# Designing an antibody against a Geobacter DUF86 protein

The binder covers a patch of helices and flanking loops on a DUF86 domain-containing protein from Geobacter sp. FeAm09, where nonpolar side chains lie among charged ones. Every structure and binding effect described here is a computer prediction, with nothing measured.

Target sequence: MECKEEIRRYFDELIALGELVLATKQSPDTPAIGDFVLEPRITYVWVTHVQNLLVKVFGAESAYYENFSYLIGRELTFMPMLRAQELLKSARDSFLPESSVQGYQT

Starting antibody Fv: VH: QVQLQQSGAELVKPGASVKLSCKASGYDFKVHFMQWVKQRPGQGLEWIGEILPYLVHINYNQKFKGKATLTVDTSSSTAYMQLSSLTSEDSAVYYCANSTSRTSYWGQGTTLTVSS VL: DVVMTQTPLSLPVSLGDQASISCRSSQSVLDNYGSNLLHWYLQKPGQSPKLLIYKGSHRASGVPDRFSGSGSGTDFTLKISRVEAEDLGVYFCSQILYIPDTFGGGTKLEIK

In silico complex, binder last:
Amino acid sequence: MECKEEIRRYFDELIALGELVLATKQSPDTPAIGDFVLEPRITYVWVTHVQNLLVKVFGAESAYYENFSYLIGRELTFMPMLRAQELLKSARDSFLPESSVQGYQT
Amino acid sequence: QVQLQQSGAELVKPGASVKLSCKASGYDFKVHFMQWVKQRPGQGLEWIGEILPYLVHINYNQKFKGKATLTVDTSSSTAYMQLSSLTSEDSAVYYCANSTSRTSYWGQGTTLTVSS
Amino acid sequence: DVVMTQTPLSLPVSLGDQASISCRSSQSVLDNYGSNLLHWYLQKPGQSPKLLIYKGSHRASGVPDRFSGSGSGTDFTLKISRVEAEDLGVYFCSQILYIPDTFGGGTKLEIK
């Protein structure tokens, strides 16, 4: 991940994987959980890679890394994962804004 | 109809290396783990490791680090396991498997015989 | 590594009998969300393992309802209400919560 293009590609790959993780949602065996659960192994792979990317790009003290870790550290269920995925999309847009009009588009 | 087609039986000498293959069909190969399992007669089943092709993410059983190397070729939907420095203890049937918390599909197995 | 202990090692039966197989893990395989990450497999002679039960109690697709799994945490049981000839083979439990995945030693179900 040496240049901006490689980093952008990694963001896009992890966002795509995140959609696949969300698609693994299933009813919990324990209804008191109050949320859908996800396939554990692929979810942990996604979380690990996203954390590494956010640290590499923004640093371990960044708002992106801290907020992501907060969302994941609460619960690894569907709703926190959905919010974490949206945070990742926001982080990608902040890192690699559109070319000639970057910073003005919302 | 998930199908895992493994390569044929191998007869090799001690000290050699061998590369076993597992061709997958009937599912999206890139986003599912492929596991490898060893079965010796009377020794039961031993999990070797798993690879997620999408990120080339690998988890090894520590017992098999240095012995097994897992790779994939996503263009051919094929997983590989290389076994190095073969000894008679490596003689076994080796399975590839696609397992999740709810499903598990296994190849037919490849018999490896290490004969001096 | 999580040690999976199966009993009995061999289970001779007559067709139509009920069969019961025990699996005990050295650590709880109950995840933080209330699922037991434990599978049961049947390996028939000359074949690869086939999934029977996932998450300790759920039947895999195409598995007859004479197979049932129960238990939680460290103690699990597979029951076959009426054994048929196609049920003969070696049964394995497996935990998939901790890496490496580990298997029980197997229970051979055979005709007496």
């Amino acid at each position: 991940m040496e240049c901006k293009e490689e980093i952008r590609r990694y963001f896009d790959e992890l966002i795509a994987l995140g959609e696949l993780v969300l698609a693994t949602k299933q009813s919990p065996d324990t209804p008191a959980i109050g949320d859908f659960v996800l396939e554990p192994r692929i979810t942990y792979v996604w979380v690990t890679h996203v954390q590494n990317l956010l640290v590499k790009v923004f640093g371990a003290e960044s708002a992106y890394y801290e907020n992501f870790s907060y969302l994941i550290g609460r619960e690894l269920t569907f709703m926190p994962m959905l919010r974490a995925q949206e945070l990742l999309k926001s982080a990608r847009d902040s890192f690699l804004p559109e070319s000639s009009v970057q910073g003005y588009q919302t | 109809q998930v199908q895992l087609q493994q390569s044929g039986a191998e007869l090799v000498k001690p000290g050699a290396s061998v590369k076993l293959s597992c061709k997958a069909s009937g599912y999206d190969f890139k986003v599912h783990f492929m596991q490898w399992v060893k079965q010796r007669p009377g020794q039961g089943l031993e999990w070797i490791g798993e690879i997620l092709p999408y990120l080339v993410h690998i988890n090894y059983n520590q017992k098999f680090k240095g012995k097994a190397t897992l790779t994939v070729d996503t263009s051919s939907s094929t997983a590989y396991m290389q076994l190095s420095s073969l000894t008679s203890e490596d003689s076994a049937v080796y399975y590839c498997a696609n397992s999740t918390s709810r499903t598990s599909y296994w190849g037919q197995g490849t018999t490896l015989t290490v004969s001096s | 590594d999580v040690v999976m202990t199966q009993t009995p090692l061999s289970l001779p039966v007559s067709l139509g009998d009920q069969a019961s197989i025990s699996c005990r893990s050295s650590q709880s395989v109950l995840d933080n969300y209330g699922s037991n990450l434990l599978h049961w497999y049947l390996q028939k002679p000359g074949q690869s393992p086939k999934l029977l039960i996932y998450k300790g109690s759920h039947r895999a697709s195409g598995v007859p309802d004479r197979f049932s799994g129960s238990g939680s945490g460290t103690d699990f049981t597979l029951k076959i209400s009426r054994v048929e000839a196609e049920d003969l083979g070696v049964y394995f439990c497996s935990q998939i919560l901790y890496i490496p995945d580990t298997f029980g030693g197997g229970t051979k179900l055979e005709i007496k």

Binder residues carry H: for the heavy chain or L: for the light chain, and target residues have no prefix. Numbering runs sequentially along each chain rather than following an antibody scheme. Each trial is compared with the parent, the best design up to that point.

## The helical face and its rim

Q: How does H:Phe33Tyr + H:Leu55Gln alter the interaction with the target?

A: The predicted interaction is greatly diminished. In the parent, H:Phe33 rests against Arg41, Ile42 and Val45, while H:Leu55 meets Leu14, Leu17 and His49. The variant cannot be placed reliably, so its contacts are unknown. Both substitutions bring polar groups to largely nonpolar surfaces, a plausible cost.

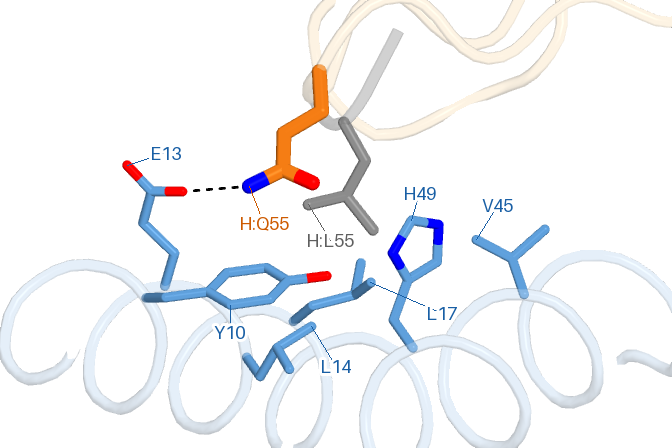
H:Leu55Gln is shown near Leu14, Leu17 and His49, with the old side chain gray, the new one orange and target residues blue. Here and below, any dashes link polar atoms that lie close in one sampled model; only those that persist from model to model count as bonds in the text.

Q: Is H:Phe33Lys + H:His57Gln likely to be harmful to binding?

A: Yes, it is predicted to be very harmful, and no dependable arrangement emerges. Lysine replaces a ring with a positive charge near Arg41, which may repel it. Glutamine displaces a histidine that touches Val45 and hydrogen-bonds to His49. Either could be responsible.

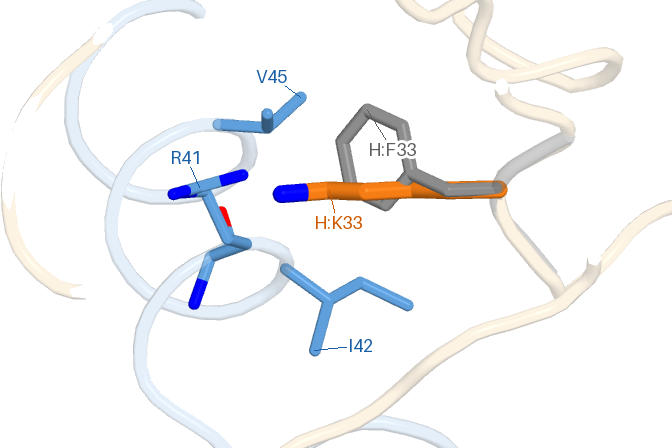
H:Phe33Lys, laid onto the parent's pose, is shown with Arg41, Ile42 and Val45.

Q: Suppose we introduce H:Leu52Ile + L:Lys55Arg: what happens to binding?

A: Predicted binding stays about where it is, and the parent is retained. H:Ile52 contacts Ile42 where leucine contacts Val45. L:Arg55 preserves the hydrogen bond to Gln26 and adds a salt bridge to Asp29, while H:Arg102 gains one to Glu39. These extra charge pairs bring no evident benefit, perhaps because water competes for them.

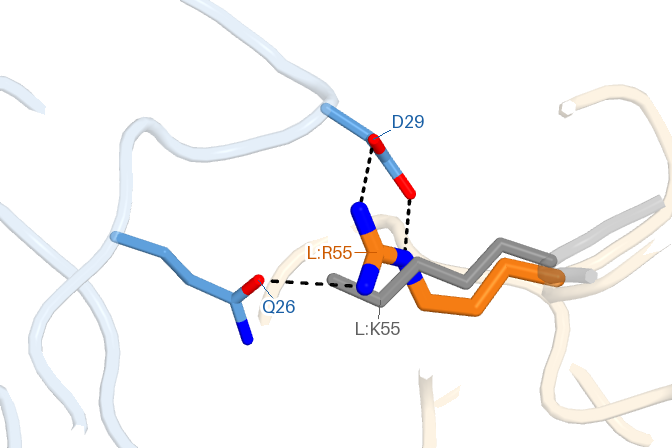
L:Lys55Arg is shown with Gln26 and Asp29.

Q: If you tried H:Tyr54Leu + L:Leu37Phe, what outcome would you anticipate?

A: A predicted improvement, and this design becomes the parent. In CDR-L1, leucine only grazes Pro40, whereas L:Phe37 lies against it, and aromatic rings often pair well with proline. In CDR-H2, H:Leu54 still touches Glu13 but gives up tyrosine's hydrogen bond to that residue's backbone and its contact with Leu17.

Elsewhere, H:Val31 gains Leu17 and H:Leu52 gains Ile42, while L:Tyr33 loses its packing against Leu76. Better nonpolar fit may outweigh the lost bond, though the credit belongs to the pair.

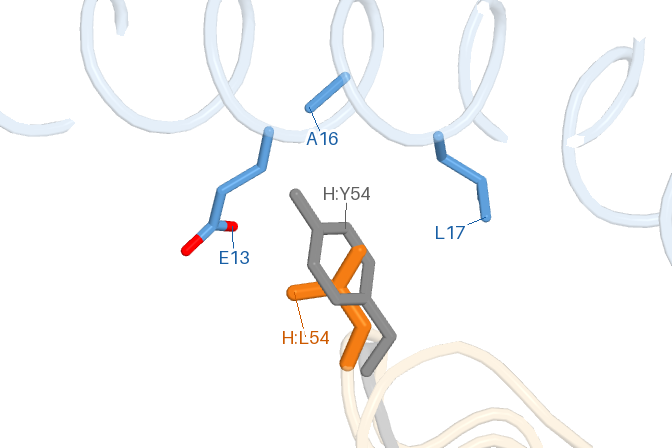
H:Tyr54Leu is shown with Glu13, Ala16 and Leu17.

## CDR-H2 and the light-chain loops

Q: How does H:Leu52Phe + L:Ile99Leu alter the interaction?

A: The predicted interaction is enhanced, and both substitutions pass into the new parent. H:Leu52 reaches only Ile42, but phenylalanine spans Leu17, Ile42 and Val45. L:Leu99 sits against Arg41 just as isoleucine does. H:Leu54 draws back from Glu13, and H:Leu55 from Leu17. The broad ring covering this hydrophobic patch is the likelier explanation, although it is not tested alone.

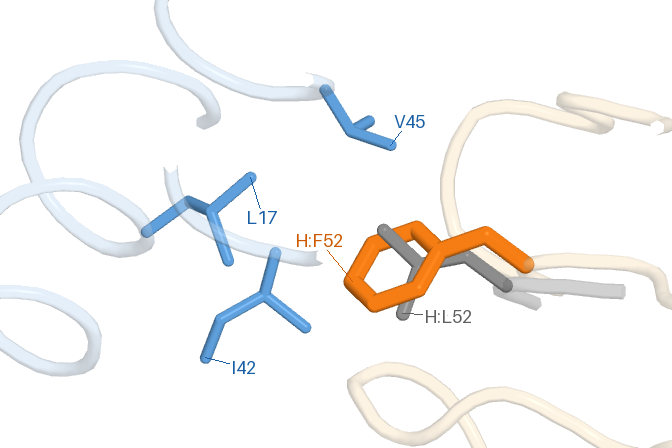
H:Leu52Phe is shown with Leu17, Ile42 and Val45.

Q: Is H:Leu55Asn + L:Gly34Arg likely to be harmful to binding?

A: Yes, the predicted harm is large. H:Asn55 touches and hydrogen-bonds to His49 but abandons leucine's contact with Leu14. L:Arg34 presses against Thr30, where glycine merely brushes Asp29 and Thr30. Uncovering Leu14 could be costly, as could putting a bulky residue in place of a flexible loop glycine.

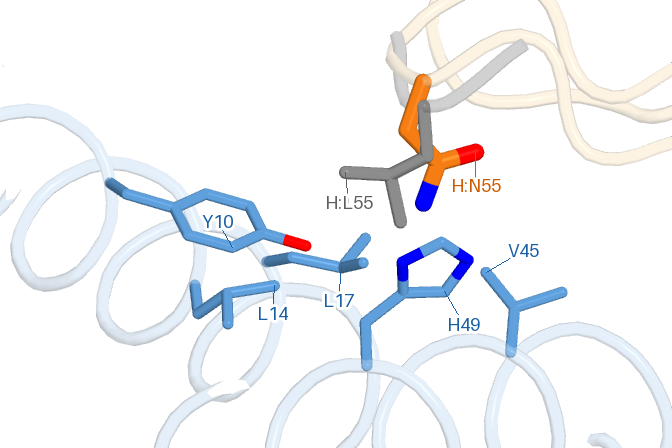
H:Leu55Asn is shown with Leu14, Leu17 and His49.

Q: Suppose we introduce H:Leu55Ile + L:Asp101Asn: what happens to binding?

A: Predicted binding decreases sharply, and the variant finds no convincing position on the target. Asparagine lacks the charge behind L:Asp101's salt bridge to Arg41. Isoleucine remains nonpolar, but its earlier branch may fit Leu14 and His49 less well than leucine. Even conservative-looking changes can remove a needed charge or shape.

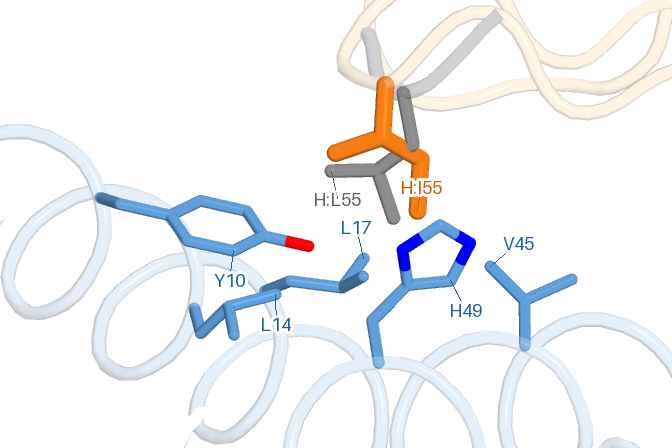
H:Leu55Ile is shown with Leu14, Leu17 and His49.

Q: If you tried H:Phe52Leu + H:Leu54Lys, what outcome would you anticipate?

A: A predicted decline. H:Leu52 holds Ile42 but lets go of Leu17 and Val45. H:Lys54 makes fuller contact with Glu13 than leucine does, yet forms no salt bridge. H:Leu55 recovers Leu17, apparently too little to offset the missing ring.

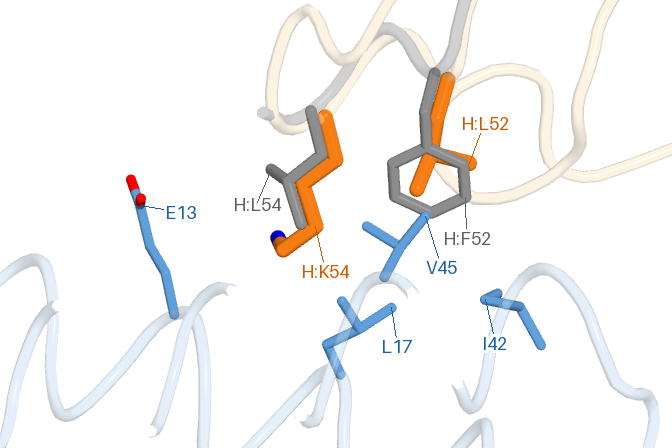
H:Phe52Leu + H:Leu54Lys is shown with Glu13, Leu17, Ile42 and Val45.

Q: How does H:Phe52Met + L:Tyr33Lys alter the interaction?

A: The predicted interaction is much diminished. Flexible methionine only skims Leu17 and Val45 and no longer meets Ile42. L:Lys33 retains Val37 and Thr77 but loses tyrosine's contact with Ile33 and its hydrogen bond to the Leu76 backbone. Two separate patches lose an aromatic ring, and both losses may contribute.

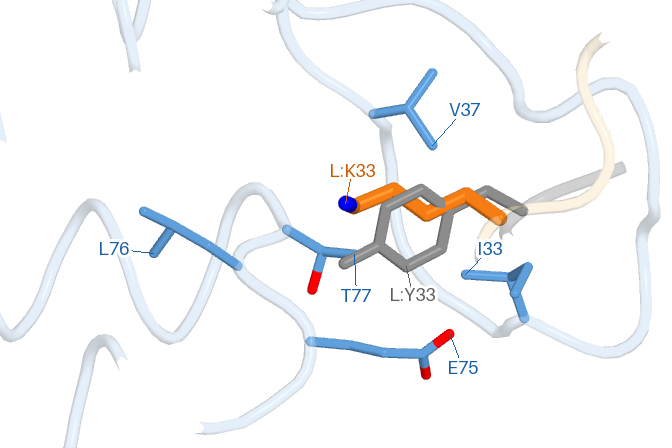
L:Tyr33Lys is shown with Ile33, Val37, Leu76 and Thr77.

## CDR-H3 beside Gln26 and Glu39

Q: Is H:Thr100Ser + H:Arg102Lys likely to be harmful to binding?

A: No, it is predicted to be about neutral, and the parent stays. Threonine and serine alike hardly reach Glu39. H:Lys102 still leans on Gln26 but lacks arginine's hydrogen bond to it, suggesting that this bond contributes little.

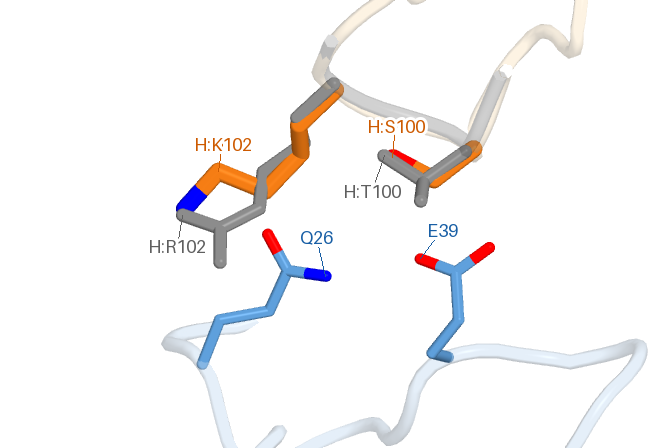
H:Thr100Ser + H:Arg102Lys is shown with Gln26 and Glu39.

## The Ile42 and Val45 patch and the surface facing CDR-L1

Q: Suppose we introduce H:Phe52Gly + L:Gly34Glu: what happens to binding?

A: Predicted binding falls steeply. H:Gly52 keeps no lasting contact with the target, and H:Phe33 also loses Arg41 and Ile42, hinting that one ring supports the other. L:Glu34 gains packing and a hydrogen bond with Thr30, and H:Leu55 regains Leu17, but these do not compensate.

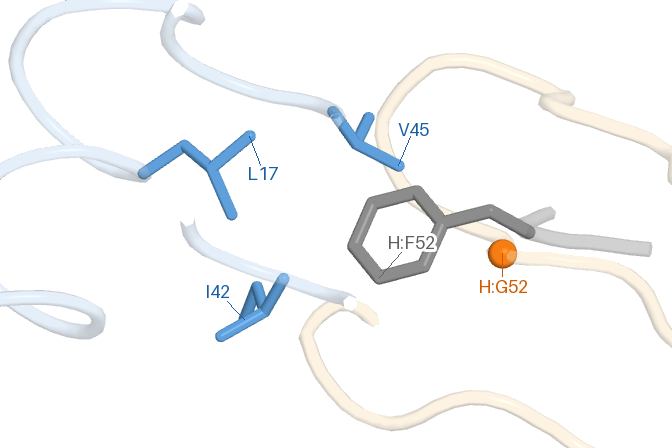
H:Phe52Gly is shown with Leu17, Ile42 and Val45.

Q: If you tried H:Phe52Leu + L:Phe37Leu, what outcome would you anticipate?

A: A decline in predicted binding. Both positions revert to their starting leucines, so H:Leu52 touches only Ile42 and L:Leu37 scarcely meets Pro40. L:Tyr33 also loses Ile33, while H:Leu54 regains Glu13. Leucine seems too small to cover these surfaces, though the two reversions cannot be weighed separately.

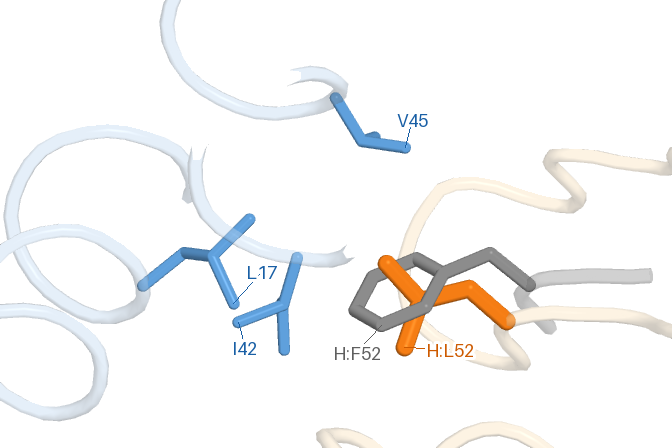
H:Phe52Leu is shown with Leu17, Ile42 and Val45.

Q: How does L:Tyr33Gly + L:Ser35Thr alter the interaction?

A: The predicted interaction is diminished. Glycine gives up tyrosine's packing and its bond to the Leu76 backbone, leaving faint contact with Thr30, Ile33 and Glu75. L:Thr35 has a hydroxyl but does not reproduce serine's hydrogen bond to Asp29. CDR-L1 thus appears to loosen its hold at both positions.

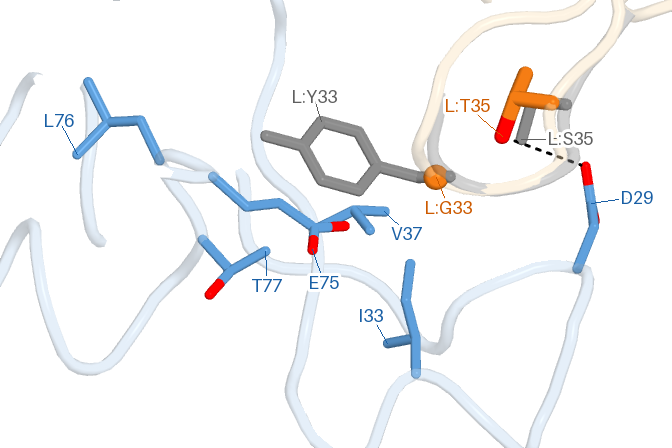
L:Tyr33Gly + L:Ser35Thr is shown with Asp29, Ile33, Val37, Leu76 and Thr77.

Q: Is H:Leu55Ser + L:Tyr33Gln likely to be harmful to binding?

A: Yes, it is expected to be severely harmful. H:Ser55 loses Leu14 and hydrogen-bonds to His49, while H:His57 loses its own bond to His49. Of tyrosine's partners, L:Gln33 keeps only Val37. New hydrogen bonds link H:Arg102 to the Thr24 backbone and the L:Gly34 backbone to Thr30, but they seem a poor exchange for the lost packing.

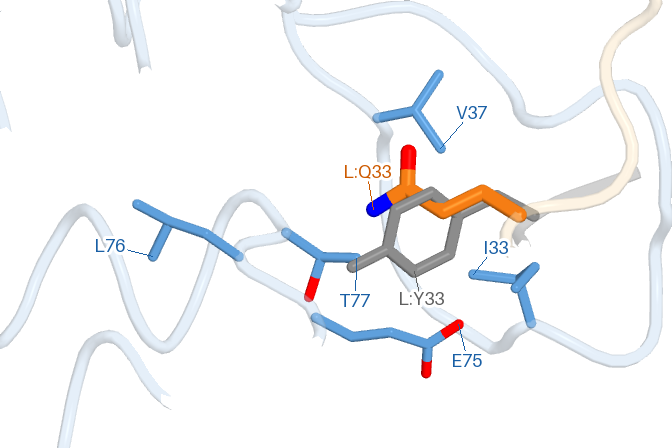
L:Tyr33Gln is shown with Ile33, Val37, Leu76 and Thr77.

Q: Suppose we introduce H:Phe33Tyr + L:Ser35Arg: what happens to binding?

A: Predicted binding drops greatly. H:Tyr33 stays against Arg41 but loses Ile42 and Val45, perhaps because there is little room for its hydroxyl. L:Arg35 reaches Val37 and hydrogen-bonds to the Leu38 backbone, leaving serine's partner Asp29 behind. An opposite charge nearby does not guarantee a salt bridge.

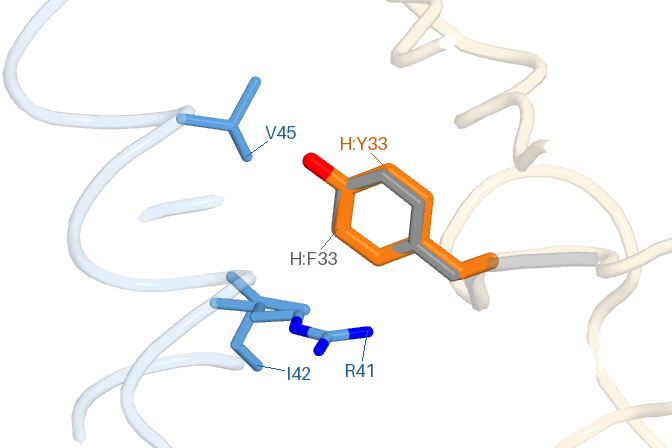
H:Phe33Tyr is shown with Arg41, Ile42 and Val45.

## The CDR-H3 contacts

Q: If you tried H:Ser101Lys + H:Arg102Leu, what outcome would you anticipate?

A: A large predicted decline, with no trustworthy model of the complex. In the parent, H:Ser101 hydrogen-bonds to Glu39 through both backbone and side chain, and lysine may be too long to preserve that geometry. Leucine also removes the charge and hydrogen bonding that H:Arg102 offers beside Gln26.

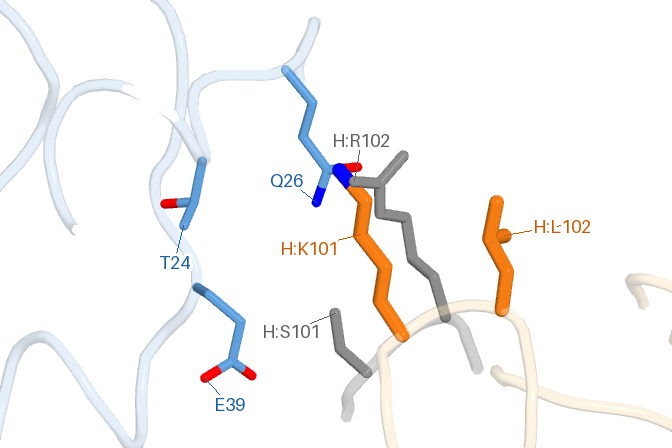
H:Ser101Lys + H:Arg102Leu is shown with Thr24, Gln26 and Glu39.

## What this target wants

The best design carries H:Leu52Phe + H:Tyr54Leu + L:Leu37Phe + L:Ile99Leu. It is predicted to bind far better than the starting antibody, and its interface is modelled with confidence.

Final sequence: VH: QVQLQQSGAELVKPGASVKLSCKASGYDFKVHFMQWVKQRPGQGLEWIGEIFPLLVHINYNQKFKGKATLTVDTSSSTAYMQLSSLTSEDSAVYYCANSTSRTSYWGQGTTLTVSS VL: DVVMTQTPLSLPVSLGDQASISCRSSQSVLDNYGSNFLHWYLQKPGQSPKLLIYKGSHRASGVPDRFSGSGSGTDFTLKISRVEAEDLGVYFCSQILYLPDTFGGGTKLEIK

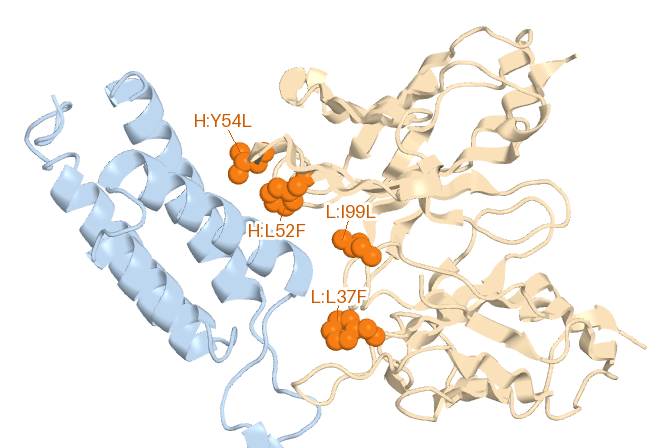
The final complex is shown with the target pale blue, the binder pale orange and the side chains that differ from the start as orange spheres.

The predictions favor broad, well-fitted nonpolar contact, although every substitution comes paired with another, so individual preferences remain inferences. H:Phe33 and H:Phe52 together cover Ile42 and Val45, with H:Phe52 extending to Leu17. H:Leu55 suits Leu14, and L:Phe37 suits Pro40. L:Tyr33 supplies both a ring for Ile33, Val37 and Thr77 and a hydrogen bond to the Leu76 backbone.

Around this packing, the favored design holds Arg41 with the acidic H:Glu50 and L:Asp101. It uses small hydroxyl side chains, H:Ser101 and L:Ser35, for Glu39 and Asp29, and H:His57 for His49. Conservative changes appear tolerated at H:Thr100, H:Arg102 and L:Lys55.

The predictions argue against shrinking the aromatic residues, adding polarity at H:Phe33, replacing H:Leu55, neutralizing L:Asp101, or putting long charged side chains at L:Gly34, L:Ser35 or H:Ser101. Above all, they disfavor trading hydrophobic coverage for extra hydrogen bonds at the rim.